# Refining a nanobody against thioredoxin

The starting design is a 118-residue nanobody modelled against the active-site face of thioredoxin, a small redox protein. All structures, and all verdicts on whether a mutation strengthens, weakens or maintains binding, are computed rather than measured.

Target sequence: MSIHIKDSEDLNTRLSDAGDKLVVIDFMATWCGPCKVVGPKLDEIANEMADSIVVLKVDVDECEEIATEYNINTMPTFVFVKNKKTLEQFSGANVEKLRTTILKHK

Starting nanobody, numbered sequentially rather than by an antibody scheme: QVKLEESGGGLVQAGGSLRLSCAASGSTISLLGTGWFRQAPGKEREFVADIMASDGATYYADSVKGRFTIYRDNYKNTVYLQMNSLKPEDTAVYYCNAYRPGGRRAYWGQGTQVTVSS

Here is the predicted structure of the unmutated complex.
């Protein structure tokens, strides 16, 4: 299950609420074709691993402040956070890499 | 400034084919990610297909996979959407978009109408 982030306060709250789970932040845009393909696949992975991961969706057009804070210039970009520490970040719509990175850090 | 001009829409019988064209100016098409979205009356604009600037990787919505093919012709600076096995539910205004890798802005065409009759 994924959660759509409204603003920076919402993001901070969700990061705190995640506890020890791996947080995958999906930076996306509604006009981004590859985002529309990889997003649902990430949701499927999240459903498979609901006890271990939380997926947060950040629309870069709605949340410009967050996108700037994380230096997001390419969509989709995935940021992996655990216990409020960034573990890894990469861009592109590679589902295999996304799955292996999740398994690595969960 | 990137400009996109769609063409090739029209009326077609179910099971038929159309090819949409999106001619780009103001940039070289191979430097842009480009794609197609469509919007039917009373519905939100939805993703159809995309071809990436870098490696030319293609992406399709599940509803069109196996029936539609996106490709580009660098000599004509144009991206195409070949639509086969058309269904009435494919009826929509089709919009081409383009974006620079690393950019946060998309450019859109004016749209071309595709109508599939049963």
């Amino acid at each position: 299950m994924s959660i759509h982030i409204k603003d920076s306060e919402d993001l901070n709250t969700r990061l705190s609420d995640a506890g020890d789970k791996l947080v995958v932040i999906d930076f996306m845009a509604t006009w981004c074709g590859p985002c529309k393909v990889v997003g649902p696949k990430l949701d499927e992975i999240a459903n498979e691993m609901a006890d271990s991961i939380v997926v947060l969706k950040v629309d870069v057009d709605e949340c410009e402040e967050i996108a700037t804070e994380y230096n997001i210039n390419t969509m989709p970009t995935f940021v992996f956070v655990k216990n409020k520490k960034t573990l890894e970040q990469f861009s592109g719509a590679n589902v295999e890499k996304l799955r292996t990175t999740i398994l690595k850090h969960k | 400034q990137v400009k996109l001009e769609e063409s090739g829409g029209g009326l077609v019988q179910a099971g038929g084919s159309l090819r949409l064209s999106c001619a780009a100016s103001g940039s070289t098409i191979s430097l842009l990610g480009t794609g197609w979205f469509r919007q039917a009356p009373g519905k939100e604009r939805e993703f159809v297909a995309d071809i990436m600037a870098s490696d030319g990787a293609t992406y399709y919505a599940d509803s069109v996979k196996g029936r539609f093919t996106i490709y580009r012709d660098n000599y004509k600076n144009t991206v195409y959407l070949q639509m086969n096995s058309l269904k009435p539910e494919d009826t929509a205004v089709y919009y081409c978009n383009a974006y620079r890798p690393g950019g946060r802005r998309a450019y859109w065409g004016q749209g071309t109408q595709v109508t599939v009759s049963s």

The nanobody surrounds the target's Trp31 with framework residues Phe37 and Trp108 and with Tyr99 and Ala106 of the CDR3 loop, while its Asn97 hydrogen-bonds to the tryptophan's backbone. Framework Phe47 and CDR2 residues Asp50, Met52 and Tyr59 cover the neighbouring target helix, and CDR3's Arg104 rests against target Val60.

Each mutant is built from, and compared with, the parent sequence, meaning the best nanobody so far.

## 1. p.Met52Phe, p.Tyr59Arg and p.Gly103Asn

This mutant ranks far worse. In the parent, Met52 and Tyr59 both lie against target Pro34, and Gly103 grazes the target. The mutant has no reliable binding pose, perhaps because a charged arginine suits this nonpolar patch poorly.

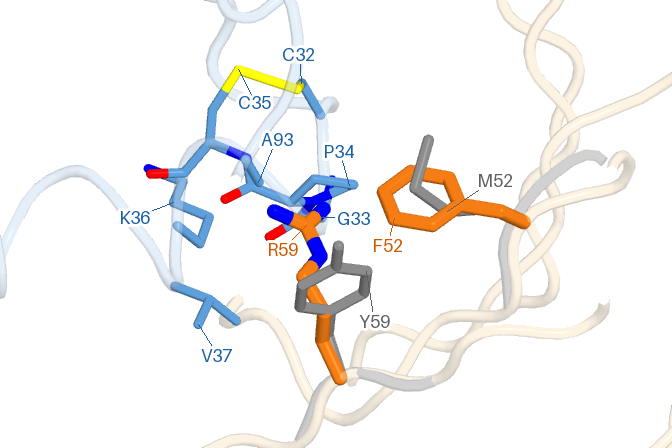
Mutations p.Tyr59Arg and p.Met52Phe are overlaid on the parent's pose, with old side chains gray, new ones orange and target residues, including Pro34, Val37 and Ala93, blue. Here and below, any dashes link polar atoms that lie close in one sampled model; the description keeps to bonds found in a majority of the models.

## 2. p.Tyr59Arg and p.Arg104Phe

The pair is expected to hurt binding greatly. It replaces the tyrosine covering target Pro34, Val37 and Ala93 and the arginine beside target Val60. No dependable pose remains, and either loss could be responsible.

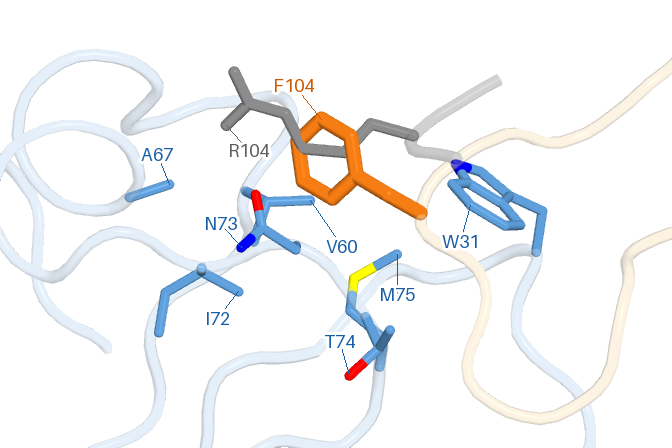
Mutation p.Arg104Phe appears with target Trp31, Val60 and Met75.

## 3. p.Asp50Leu and p.Arg104Ser

These mutations rank far below the parent sequence. The binder's Asp50 sits against target Gly33 and Pro34, where a larger, nonpolar leucine may fit badly, while serine may fall short of target Val60. The new contacts are uncertain.

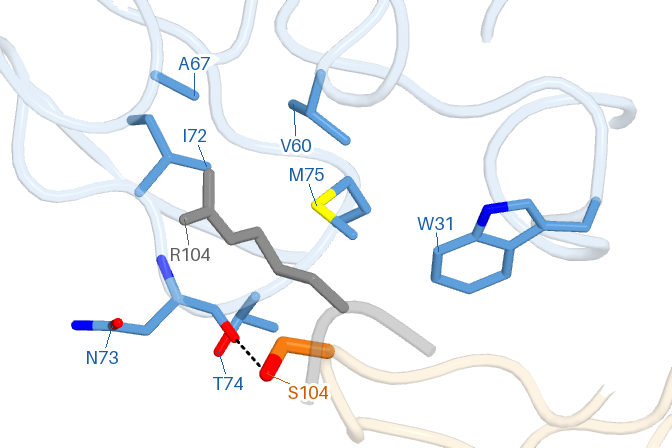
Mutation p.Arg104Ser is shown with target Val60, Ala67 and Met75.

## 4. p.Asp50Ile and p.Arg105Ile

A large loss of binding is predicted. The parent's Arg105 only brushes target Trp31, so suspicion falls more on the branched isoleucine introduced beside target Gly33 and Pro34, although the mutant cannot be placed confidently.

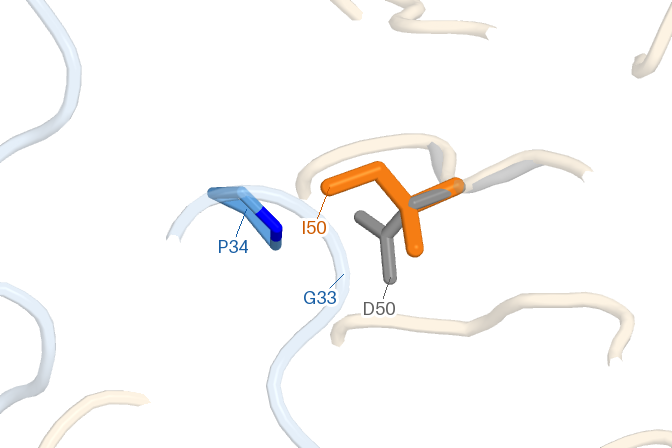
Mutation p.Asp50Ile is overlaid on the parent's pose beside target Gly33 and Pro34.

## 5. p.Tyr59Leu, p.Gly102Tyr and p.Arg104Asp

The combination ranks much worse. It removes an aromatic ring from target Pro34, adds bulk near target Asn73 and Thr74, and reverses a charge beside target Val60. Any of these could explain the lack of a settled pose.

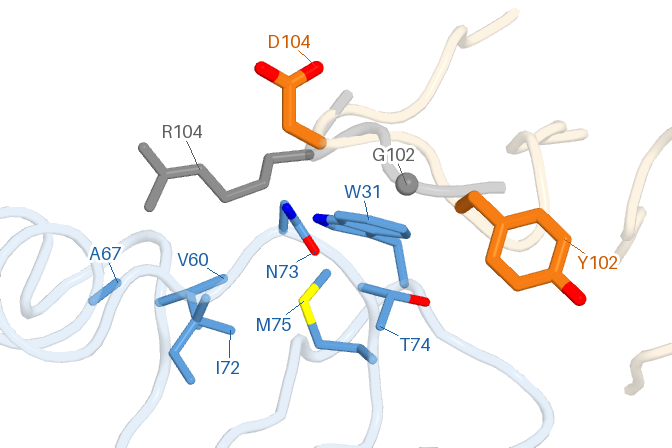
Mutations p.Arg104Asp and p.Gly102Tyr appear with target Val60, Asn73 and Thr74.

## 6. p.Tyr59Phe, p.Tyr99Ser and p.Ala106Pro

This set is expected to hurt, and its pose is uncertain. The parent's Tyr99 and Ala106 both flank target Trp31. Serine gives up an aromatic surface there, and proline may distort the loop's backbone.

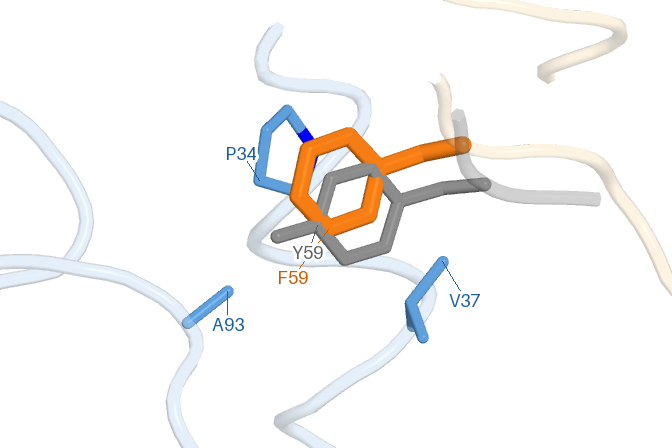
Mutation p.Tyr59Phe is drawn with target Pro34, Val37 and Ala93.

## 7. p.Tyr99Phe, p.Arg100Pro and p.Arg104Ser

The mutant ranks far worse and finds no convincing pose. Phenylalanine retains a ring for target Trp31, but serine shortens the side chain that reaches target Val60. The binder's Arg100 has no steady contact, though proline there could reshape CDR3.

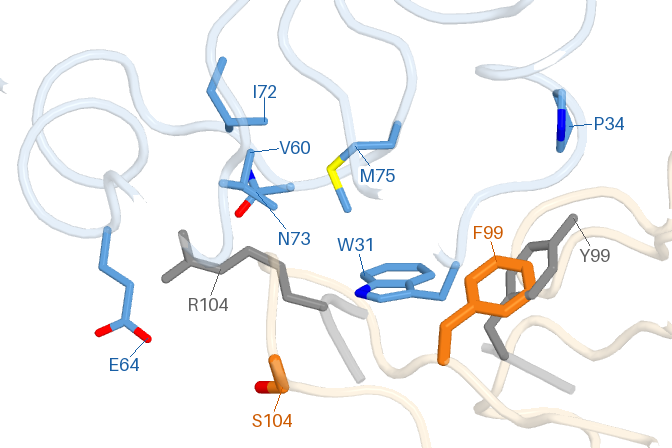
Mutations p.Arg104Ser and p.Tyr99Phe appear with target Trp31, Pro34 and Val60.

## 8. p.Gly102Tyr, p.Gly103Leu and p.Arg104Ser

Predicted binding falls sharply. Both parent glycines skim the target loop around Asn73, so large replacements may crowd it or restrict CDR3's turn. The arginine contacting target Val60 also goes, and no trustworthy pose emerges.

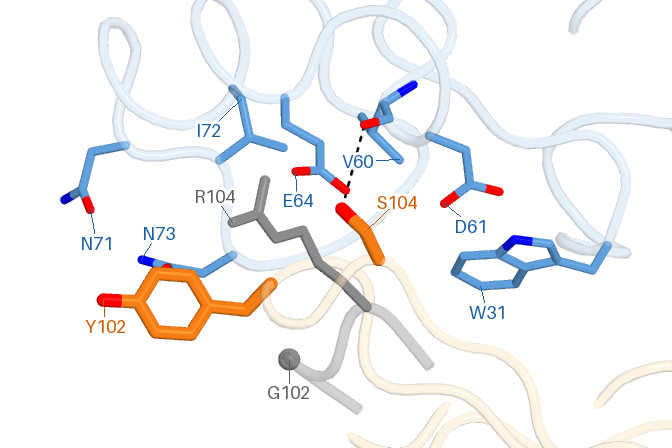
Mutations p.Arg104Ser and p.Gly102Tyr are shown with target Val60, Ile72 and Asn73.

## 9. p.Asn97Ile and p.Ala106Tyr

Together these are expected to hurt severely. Isoleucine's side chain cannot reproduce the hydrogen bond from binder Asn97 to the backbone of target Trp31, and tyrosine may overfill alanine's place beside that residue. The mutant's placement is unresolved.

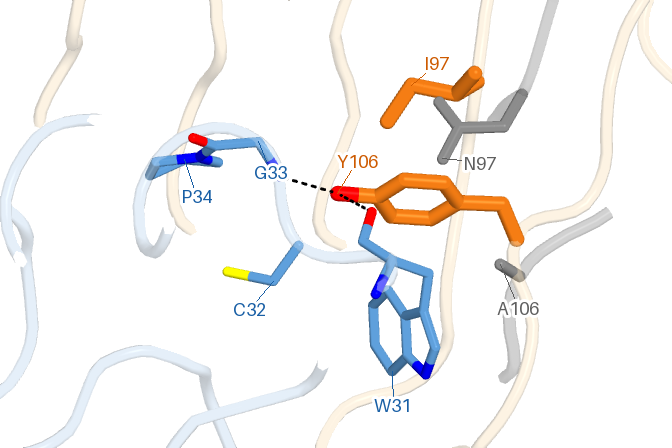
Mutations p.Ala106Tyr and p.Asn97Ile appear with target Trp31 through Pro34.

## 10. p.Asp50Met and p.Arg105Phe

This pair ranks far worse, with no reliable pose. Three hydrophobic replacements for binder Asp50 have now fared badly, suggesting that target Gly33 and Pro34 prefer a short, polar neighbour. Each, however, comes with a second mutation.

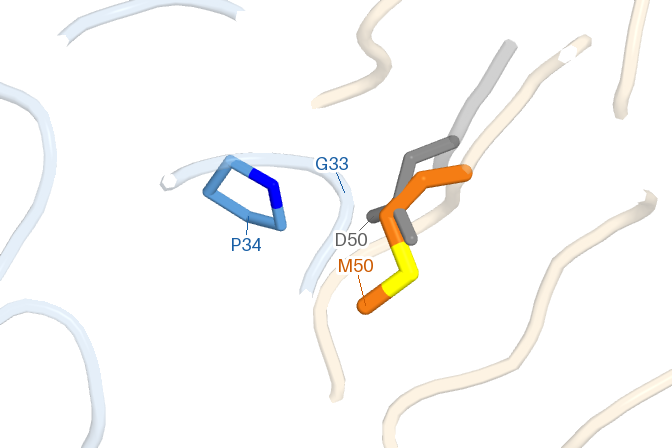
Mutation p.Asp50Met is drawn with target Gly33 and Pro34.

## 11. p.Tyr59Phe and p.Arg105Tyr

The ranking is essentially unchanged, so the parent sequence stays. Phenylalanine covers target Pro34, Val37 and Ala93 as tyrosine does, implying that the hydroxyl is dispensable. The binder's new Tyr105, like the arginine, only grazes target Trp31.

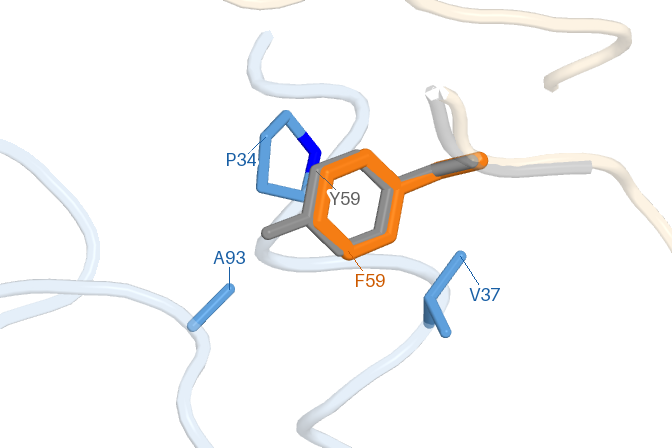
Mutation p.Tyr59Phe appears with target Pro34, Val37 and Ala93.

## 12. p.Thr34Val, p.Gly102Asn and p.Arg105Lys

These mutations are expected to help, and all three enter the parent sequence. Where binder Gly102 scarcely meets the target, Asn102 hydrogen-bonds to target Thr74, a natural partner for an amide. That bond plausibly explains the gain, but it is not tested alone. Binder position 34, in CDR1, still makes no steady contact, and Lys105 remains marginal to target Trp31.

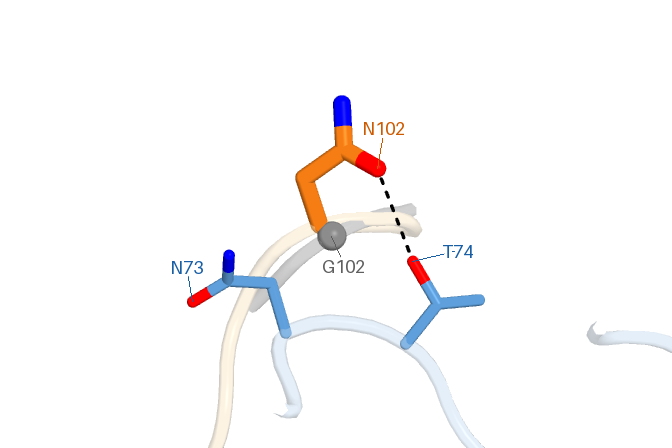
Mutation p.Gly102Asn is shown with target Asn73 and Thr74.

## 13. p.Tyr99Gln, p.Asn102Thr and p.Arg104Lys

Against the new parent, this mutant ranks far worse and lacks a secure pose. The parent's Arg104 now hydrogen-bonds to target Thr68 and leans on target Met75. Lysine keeps the charge but lacks arginine's broad hydrogen-bonding group. The ring against target Trp31 and the amide bonded to target Thr74 disappear too.

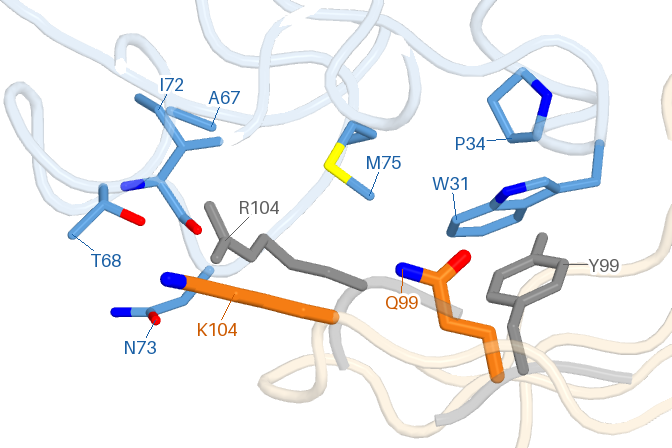
Mutations p.Arg104Lys and p.Tyr99Gln appear with target Trp31, Thr68 and Met75.

## 14. p.Tyr99Ile, p.Gly103Pro and p.Arg104Tyr

A steep drop in binding is expected. Isoleucine offers target Trp31 no flat ring, proline stiffens CDR3, and tyrosine is unlikely to copy arginine's bond to target Thr68. The pose is too uncertain to distinguish these effects.

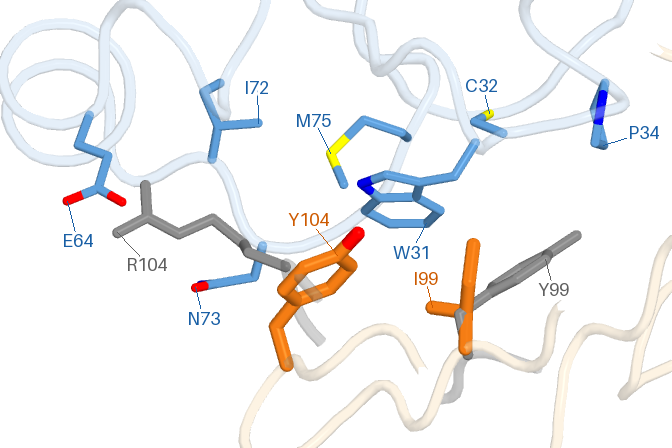
Mutations p.Arg104Tyr and p.Tyr99Ile are overlaid on the parent's pose near target Trp31, Ile72 and Met75.

## 15. p.Met52Gln and p.Gly103Ser

This mutant ranks better and becomes the parent sequence. Its Gln52 preserves methionine's contact with target Pro34. At binder position 103, a glancing touch becomes a backbone-to-backbone hydrogen bond with target Asn73. The unmutated Arg104 of the binder also gains packing against target Ala67 and a hydrogen bond to the backbone of target Ile72. Serine, being less flexible than glycine, may settle the loop into a suitable shape, although the two mutations are not tested separately.

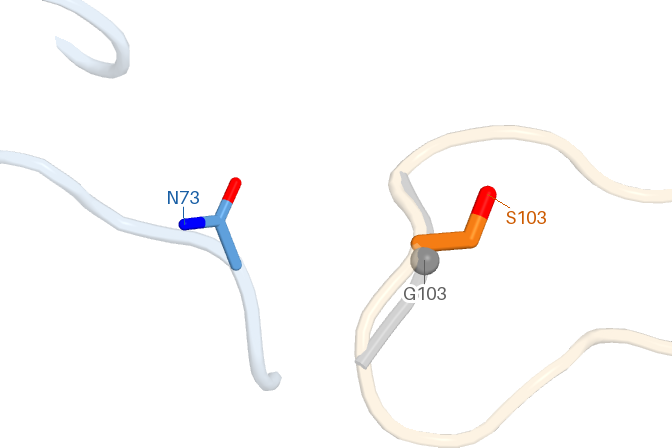
Mutation p.Gly103Ser is drawn with target Asn73.

## 16. p.Tyr99Ile, p.Pro101Gln and p.Arg104Val

The trio ranks far worse and is not kept. The parent's Arg104 lies against target Val60, Ala67 and Met75, and hydrogen-bonds to target Thr68 and the backbones of Ala67 and Ile72. A short, nonpolar valine could hardly maintain this network. Losing the ring beside target Trp31 and the loop's proline may also contribute to the uncertain pose.

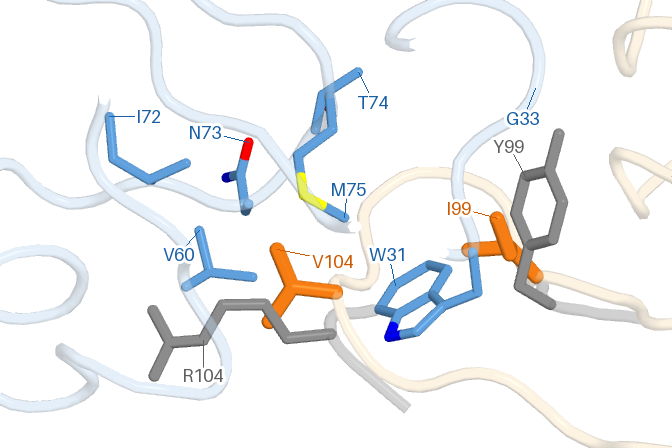
Mutations p.Arg104Val and p.Tyr99Ile appear with target Trp31, Val60 and Ile72.

## The resulting design

Mutant 15 is the best overall, carrying p.Thr34Val, p.Met52Gln, p.Gly102Asn, p.Gly103Ser and p.Arg105Lys. It ranks far better than the starting design, and its interface is predicted with moderate confidence.

Final sequence: QVKLEESGGGLVQAGGSLRLSCAASGSTISLLGVGWFRQAPGKEREFVADIQASDGATYYADSVKGRFTIYRDNYKNTVYLQMNSLKPEDTAVYYCNAYRPNSRKAYWGQGTQVTVSS

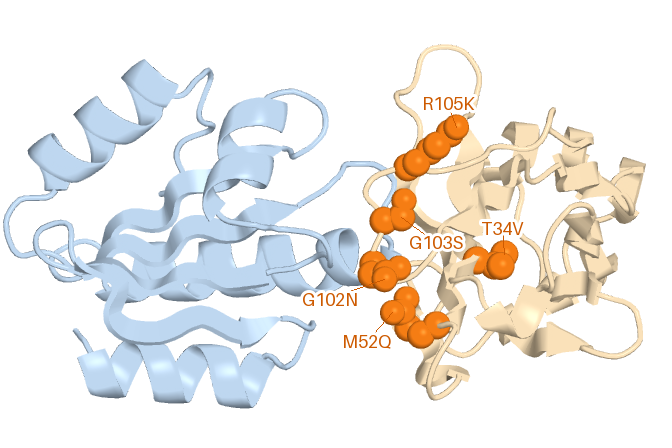
The whole complex shows thioredoxin in pale blue and the nanobody in pale orange, with side chains that differ from the start as orange spheres.

## What thioredoxin wants from a binder

The predictions favor enclosing target Trp31 with the binder's aromatic Phe37, Tyr99 and Trp108 and a small Ala106, with Asn97 bonding to the tryptophan's backbone. Along the target helix, they favor binder Phe47, a short, polar Asp50 and an aromatic ring at 59, while position 52 accommodates methionine or glutamine.

In CDR3, they favor modest polar residues at 102 and 103, followed by Arg104, which combines a long packing surface with several hydrogen-bond donors. The backbone bond from binder Ser103 to target Asn73 is present in the final model, whereas the bond from binder Asn102 to target Thr74 is no longer among its main contacts.

The predictions disfavor mutants that replace the binder's Arg104, Tyr99 or Asn97, make position 50 hydrophobic, remove the ring at 59, or put bulky residues at 102 and 103 or new prolines in CDR3. Because every mutant combines mutations, these preferences are inferred from patterns rather than established one residue at a time.